# Designing a minibinder against a Flavonifractor MarR-type protein

The target is a MarR-type helix-turn-helix protein from Flavonifractor, and the sequence used may be just one domain of it.

Target sequence: MSELRDLLVRYNRVYKETNEFYHHLARRFQLSDCAFWILYTLRESAAPCTQAELCAILCLSRQTINSAIQQLRRAGYLELLSAPDGKAGKPLVLTPAGQALAGETVDRVFALEEDALDRFTPEEREAFLALNQRYLTHLRRSADALLEDVPL

The site takes in the target's stretch from T50 to R62, a loop from G86 to G89, and a helical face from Q133 to R141. The 93-residue binder meets it with helices 2 and 3.

Starting binder: SLFRRILREFKEQAEAYAEENGLDEVEATAAYYRGLYYLKAAREDIDDEMAEEAEEGDESEEEREERRARLLRNALSGAMRMAQRAADLLRRS

All structures and binding effects here come from computation, not measurement. Each candidate makes substitutions in the template, the best binder up to that point, and is compared with it.

## Around the target's A56 and G86

The first candidate changes Y to R at position 37 and R to Q at position 70. Y37, in helix 2, rests on the target's A56 and C59, while R70, in helix 3, has no lasting contact. With both included, the binder is predicted to outbind the starting design, and it becomes the template. R37 lies against A56, Q70 stays free, and the binder's R85 loses its salt bridge to the target's E53. Position 37 is the likelier contributor because it touches the target, but the pair is not separated.

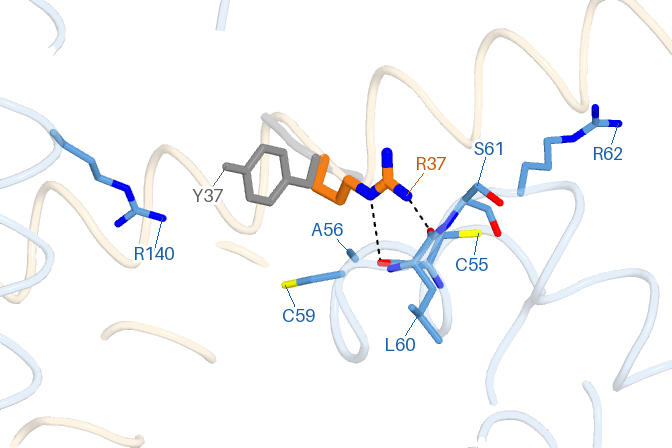
Y to R at position 37 near the target's A56, C59 and R140, with the old side chain gray, the new one orange and target residues blue. Dashes in these pictures mark polar contacts in a single prediction; the text goes by what most predictions agree on, which may be fewer bonds.

Next is L to F at position 71 in helix 3, where leucine grazes the target's G86 and A88. This is predicted to be a neutral change, and the template stands. F71 only brushes G86, so the larger ring seems to find no extra packing.

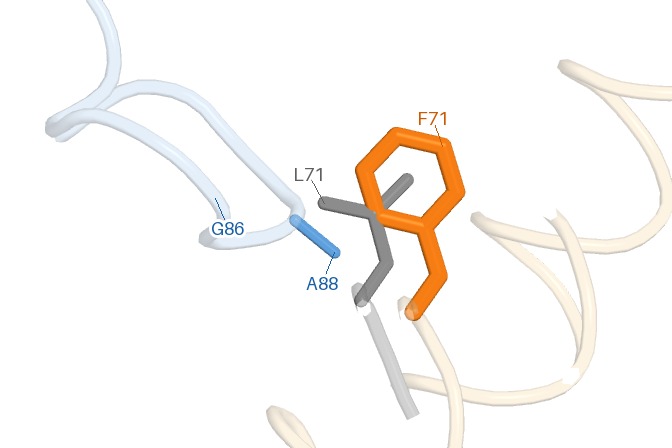
L to F at position 71, beside the target's G86 and A88.

Another candidate pairs D to E at position 58 with M to L at position 82. D58 sits in a loop without steady target contact, and M82, in helix 3, packs against the target's E53 and I57. Following these substitutions, predicted binding is reduced. E58 remains free and L82 only skims E53 and A56, although the binder's L71 settles onto G86. Branched leucine may lack methionine's reach.

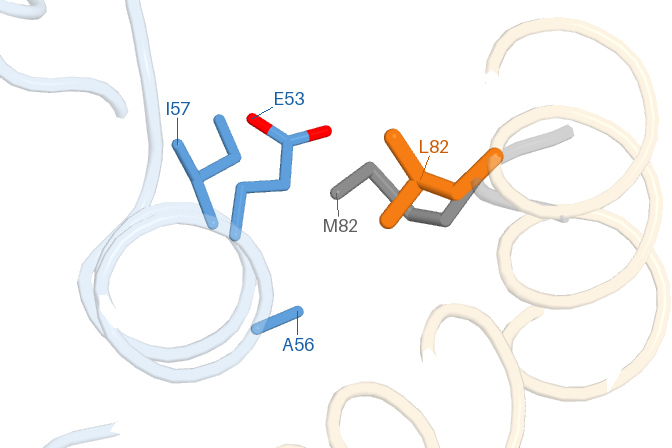
M to L at position 82, with the target's E53, A56 and I57.

## Along helix 2 and the neighboring face of helix 3

Y to I at position 38 replaces a ring lying across the target's A52 and E53. This variant is predicted to bind more weakly than the template. I38 makes no steady contact and the binder shifts, gaining contacts with the target's T50, E53 and T137 while the binder's R34 leaves A56 and I57, and A41 leaves C55. The tyrosine appears to help seat the helix.

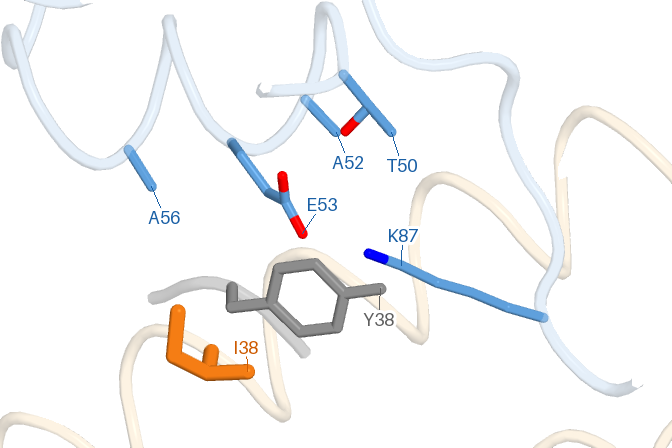
Y to I at position 38, near the target's A52, E53 and A56.

E to D at position 25 comes with N to F at position 74. E25 lies on the target's T137 and forms a salt bridge with R141, while N74 hydrogen-bonds to the backbone of G86. With this pair, the binder is expected to fall far below the template. No reliable bound arrangement emerges. Aspartate has less reach and phenylalanine cannot make that hydrogen bond, so either could be responsible.

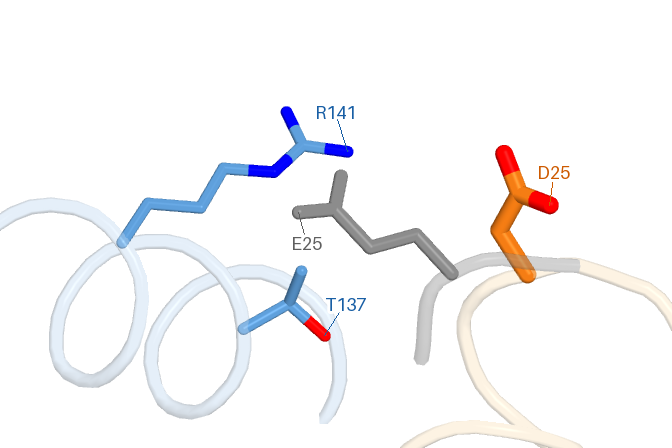
E to D at position 25, with the target's T137 and R141.

A to M at position 41 enlarges a side chain nestled against the target's A52 and C55. The prediction is a worse binder. M41 touches the same residues, so the contacts do not explain the drop, though crowding is plausible.

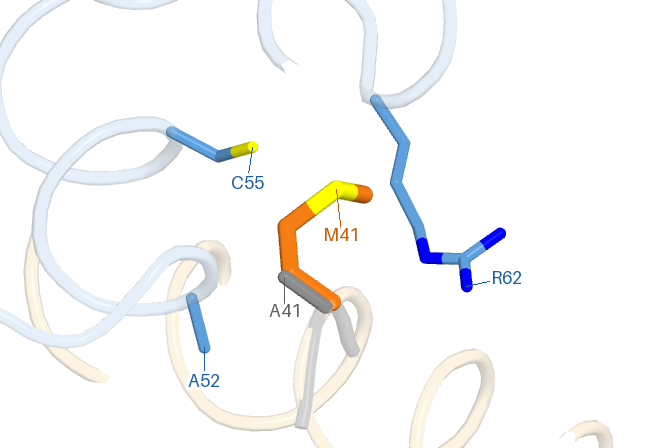
A to M at position 41, near the target's A52, C55 and R62.

D to L at position 48 replaces an acid that pairs with the target's R62. Modelled binding is essentially unaltered, and the template keeps D48. L48 packs against R62, and the binder's R85 regains its bridge to the target's E53. These contacts may offset the lost charge pair.

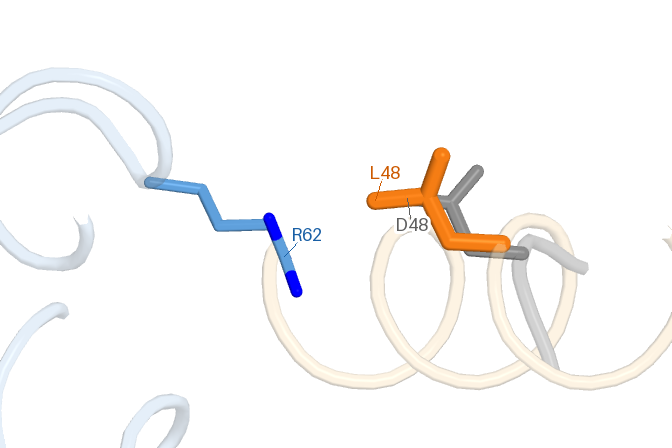
D to L at position 48, beside the target's R62.

V to T at position 26 is combined with G to D at position 78. V26 rests on the target's Q133 and R134, and G78, in helix 3, has no steady contact. This variant is predicted to bind more strongly and becomes the template. T26 stays on Q133 and hydrogen-bonds to T137, while D78 forms a salt bridge with the target's K87. Both supply a suitable polar partner, and either or both may account for the gain.

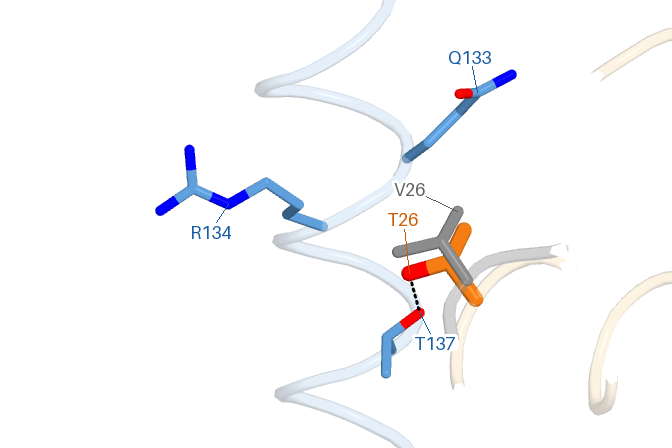
V to T at position 26, with the target's Q133, R134 and T137.

## The target's C55 to R62 stretch and R140

R to D at position 37 reverses a charge. In the current template, R37 packs on the target's A56 and C59 and hydrogen-bonds to the A56 backbone, despite lying near the positive R140. With aspartate, the binder is expected to underperform. D37 keeps only the A56 packing, and the binder's E49 leaves the target's A88. Arginine's length and hydrogen bond apparently outweigh any repulsion.

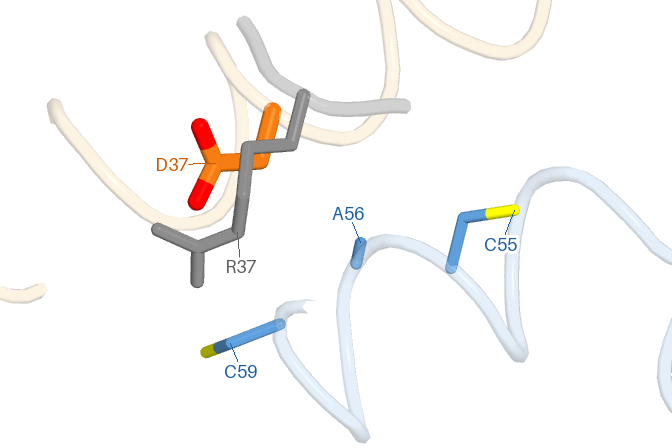
R to D at position 37, near the target's C55, A56 and C59.

R to A at position 37 trims the same side chain, while D to S at position 45 replaces an acid bridged to the target's R62. This is predicted to be a worse binder. A37 retains only the A56 packing, S45 scarcely reaches R62, and the binder's E49 again leaves A88. The result fits a need for reach at 37, but the lost salt bridge could also matter.

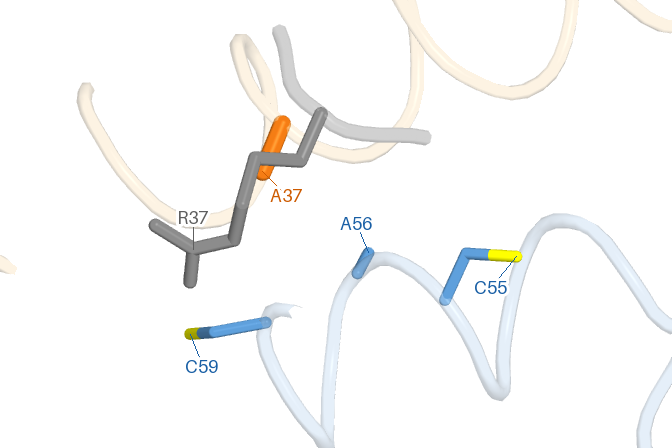
R to A at position 37, with the target's C55, A56 and C59.

T to S at position 29 alters a helix 2 residue in light contact with the target's T137 and R140. Predicted binding holds level, so T29 stays. S29 hydrogen-bonds to R140, a bond that may gain little over bonding to water.

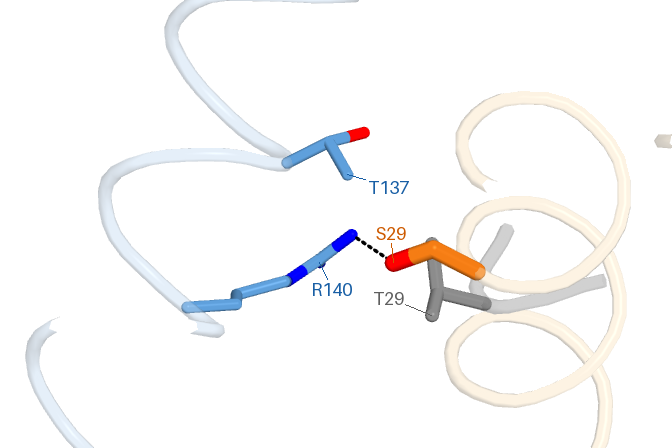
T to S at position 29, beside the target's T137 and R140.

## Helix 2 and the target's A52 and K87 regions

E to L at position 53 concerns the binder's own E53, in helix 2, which has no lasting target contact. The variant is expected to bind on par with the template and is not kept. Leucine also stays clear of the target, which likely explains the indifference.

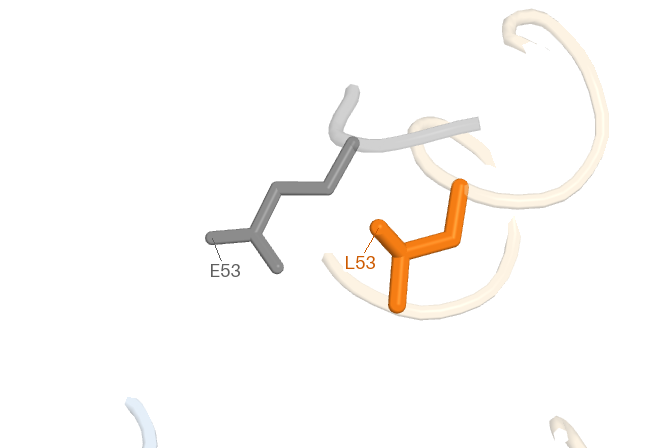
E to L at binder position 53, with no target residue near enough to draw.

Y to V at position 38 accompanies A to H at position 41. Y38 covers the target's A52 and E53, and A41 meets A52 and C55. With both included, the binder is predicted to underperform badly. V38 touches E53 and A56, and H41 adds A56 to the alanine's contacts. The binder's T29 gains R140, but E49 and L71 lose contacts with the target's loop, and N74 trades its hydrogen bond for packing. Removing the ring while adding bulk one turn away probably unseats the helix.

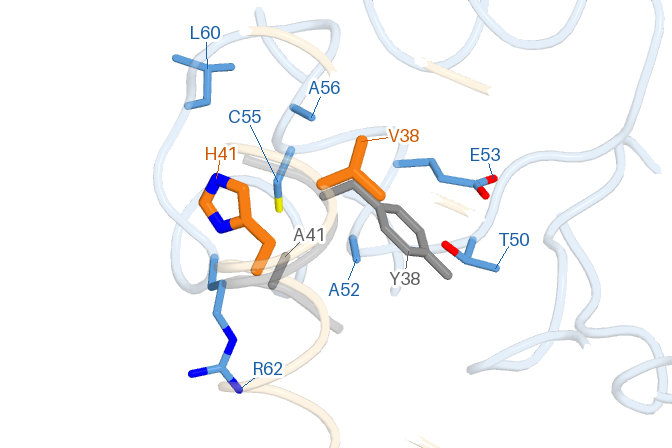
Y to V at position 38 and A to H at position 41, near the target's A52, E53, C55 and A56.

Y to F at position 38 removes the hydroxyl from that ring, and I to L at position 46 reshapes a side chain resting on the target's A88. The prediction is weaker binding. F38 preserves the packing on A52 and E53, but L46 loses A88. The binder's E49 and L71 also lose loop contacts, although D45 and N74 gain some packing. The loosened loop could explain this, so the hydroxyl's value remains unsettled.

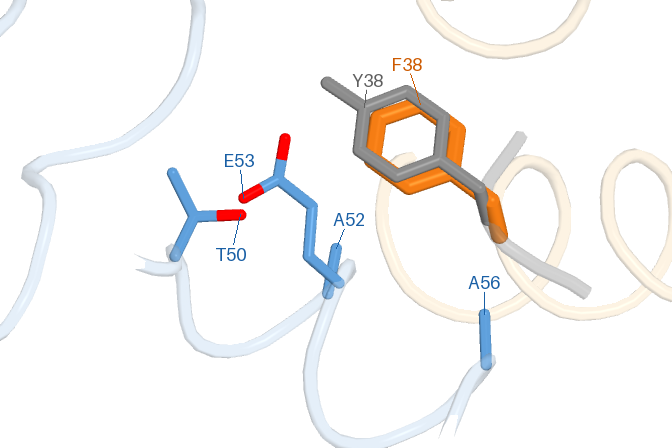
Y to F at position 38, with the target's A52, E53 and A56.

T to S at position 29 returns with L to M at position 71. T29 grazes the target's T137 and R140, and L71 now packs against G86 and K87. Following both substitutions, computed binding is about the same, and neither is kept. S29 again bonds to R140 and M71 keeps leucine's contacts, suggesting that the two hydrophobic chains serve equally. The binder's E49 leaves A88 without evident cost.

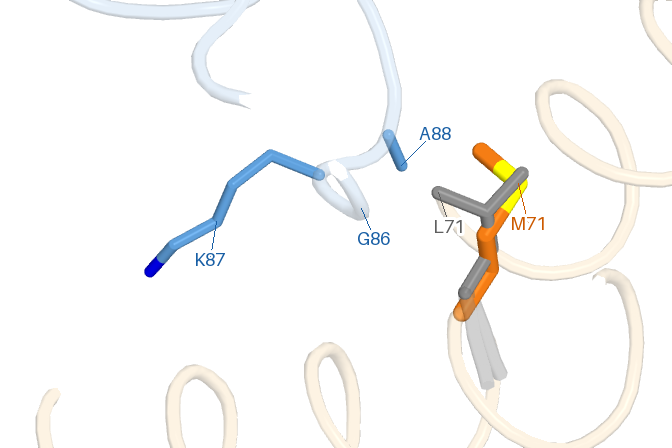
L to M at position 71, beside the target's G86, K87 and A88.

E to D at position 49 is paired with L to E at position 71. E49 rests on the target's A88, and L71 on G86 and K87. This variant is predicted to bind more weakly. D49 loses contact and E71 only brushes A88. The binder's N74 swaps its hydrogen bond for packing, and D78 exchanges its K87 salt bridge for a bond to the A88 backbone. Since E49's contact seemed dispensable before, losing the hydrophobic chain at 71 is the likelier cause.

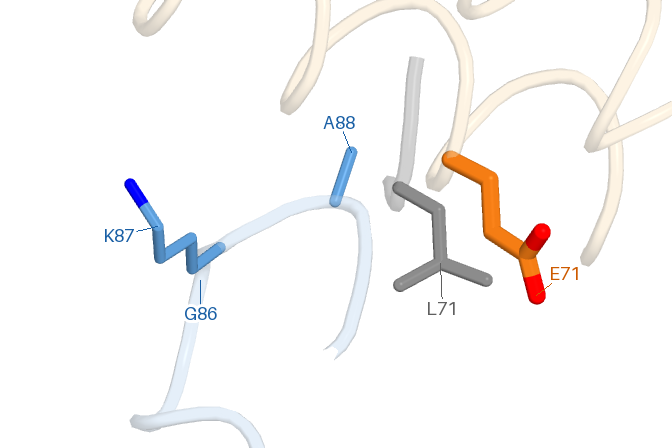
L to E at position 71, near the target's G86, K87 and A88.

## The target's A52 to I57 surface

R to I at position 34 replaces a helix 2 residue that packs on the target's A56 and I57 and hydrogen-bonds to the A56 backbone. With isoleucine, the binder is predicted to outbind the template and takes its place. I34 keeps the packing without the hydrogen bond, and the binder's L90 leaves the target's Q133. This nonpolar patch probably suits a hydrophobic side chain better than a charged one.

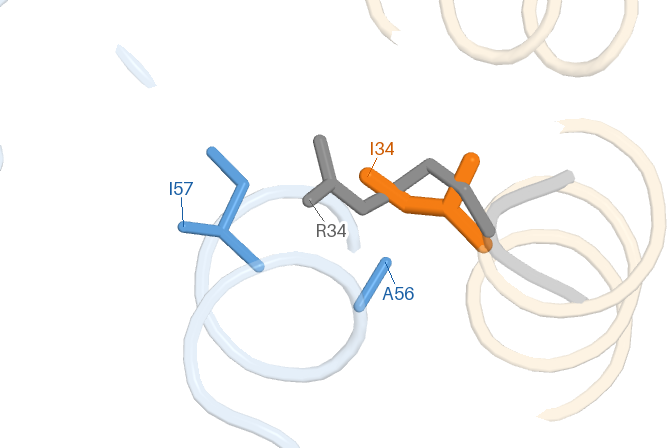
R to I at position 34, with the target's A56 and I57.

Y to E at position 38 puts an acid in place of the ring on the target's A52 and E53. This is predicted to be a far worse binder. No convincing bound arrangement is found, plausibly because glutamate gives up the ring's packing and brings a negative charge close to the target's E53.

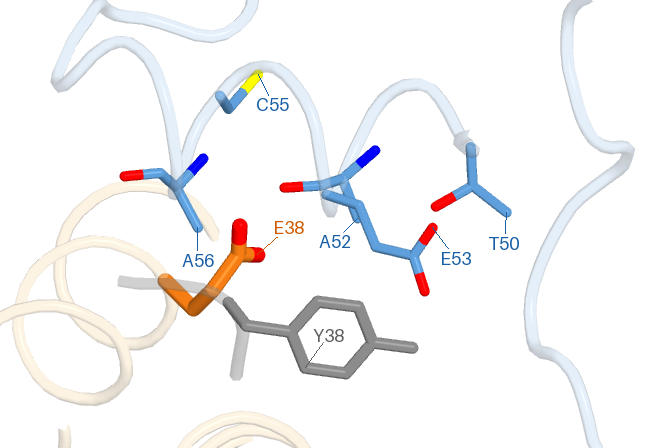
Y to E at position 38, near the target's A52, E53 and A56.

## What the target wants

The best design carries T26, I34, R37, Q70 and D78. It is predicted to bind far better than the start, with a confidently modelled interface.

Final binder: SLFRRILREFKEQAEAYAEENGLDETEATAAYYIGLRYLKAAREDIDDEMAEEAEEGDESEEEREERRAQLLRNALSDAMRMAQRAADLLRRS

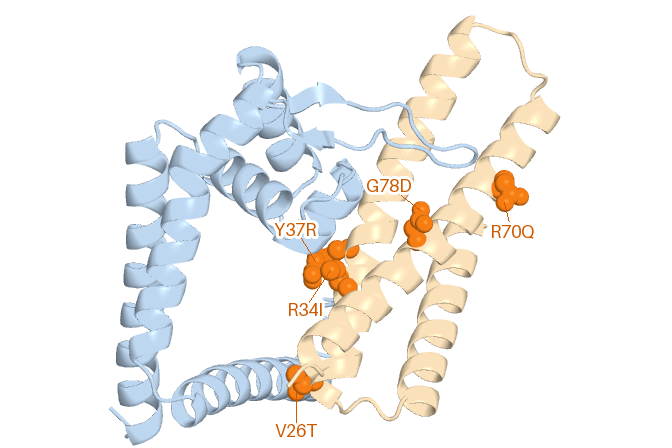
The whole final complex, with the target pale blue, the binder pale orange and side chains that differ from the start as orange spheres.

At the center, on the target's A52 to C59, the predictions favor tyrosine at binder position 38, a small alanine at 41, hydrophobic isoleucine at 34 and a long, hydrogen-bonding arginine at 37. Methionine at 82 is also favored, though it is only changed as part of a pair.

Around this center they favor complementary polar groups, with evidence mostly from paired substitutions. The binder's E25 and T26 meet the target's R141 and T137, E44 and D45 face R62, and N74 and D78 engage G86 and K87 beside a hydrophobic residue at 71. Binder positions 29, 48 and 53 tolerate the alternatives tried.

The predictions argue against losing the ring at 38, especially to an acid, and against adding bulk at 41 or shortening 37. More tentatively, they disfavor an acid at 71 and changes that strip the polar contacts at 25 and 74.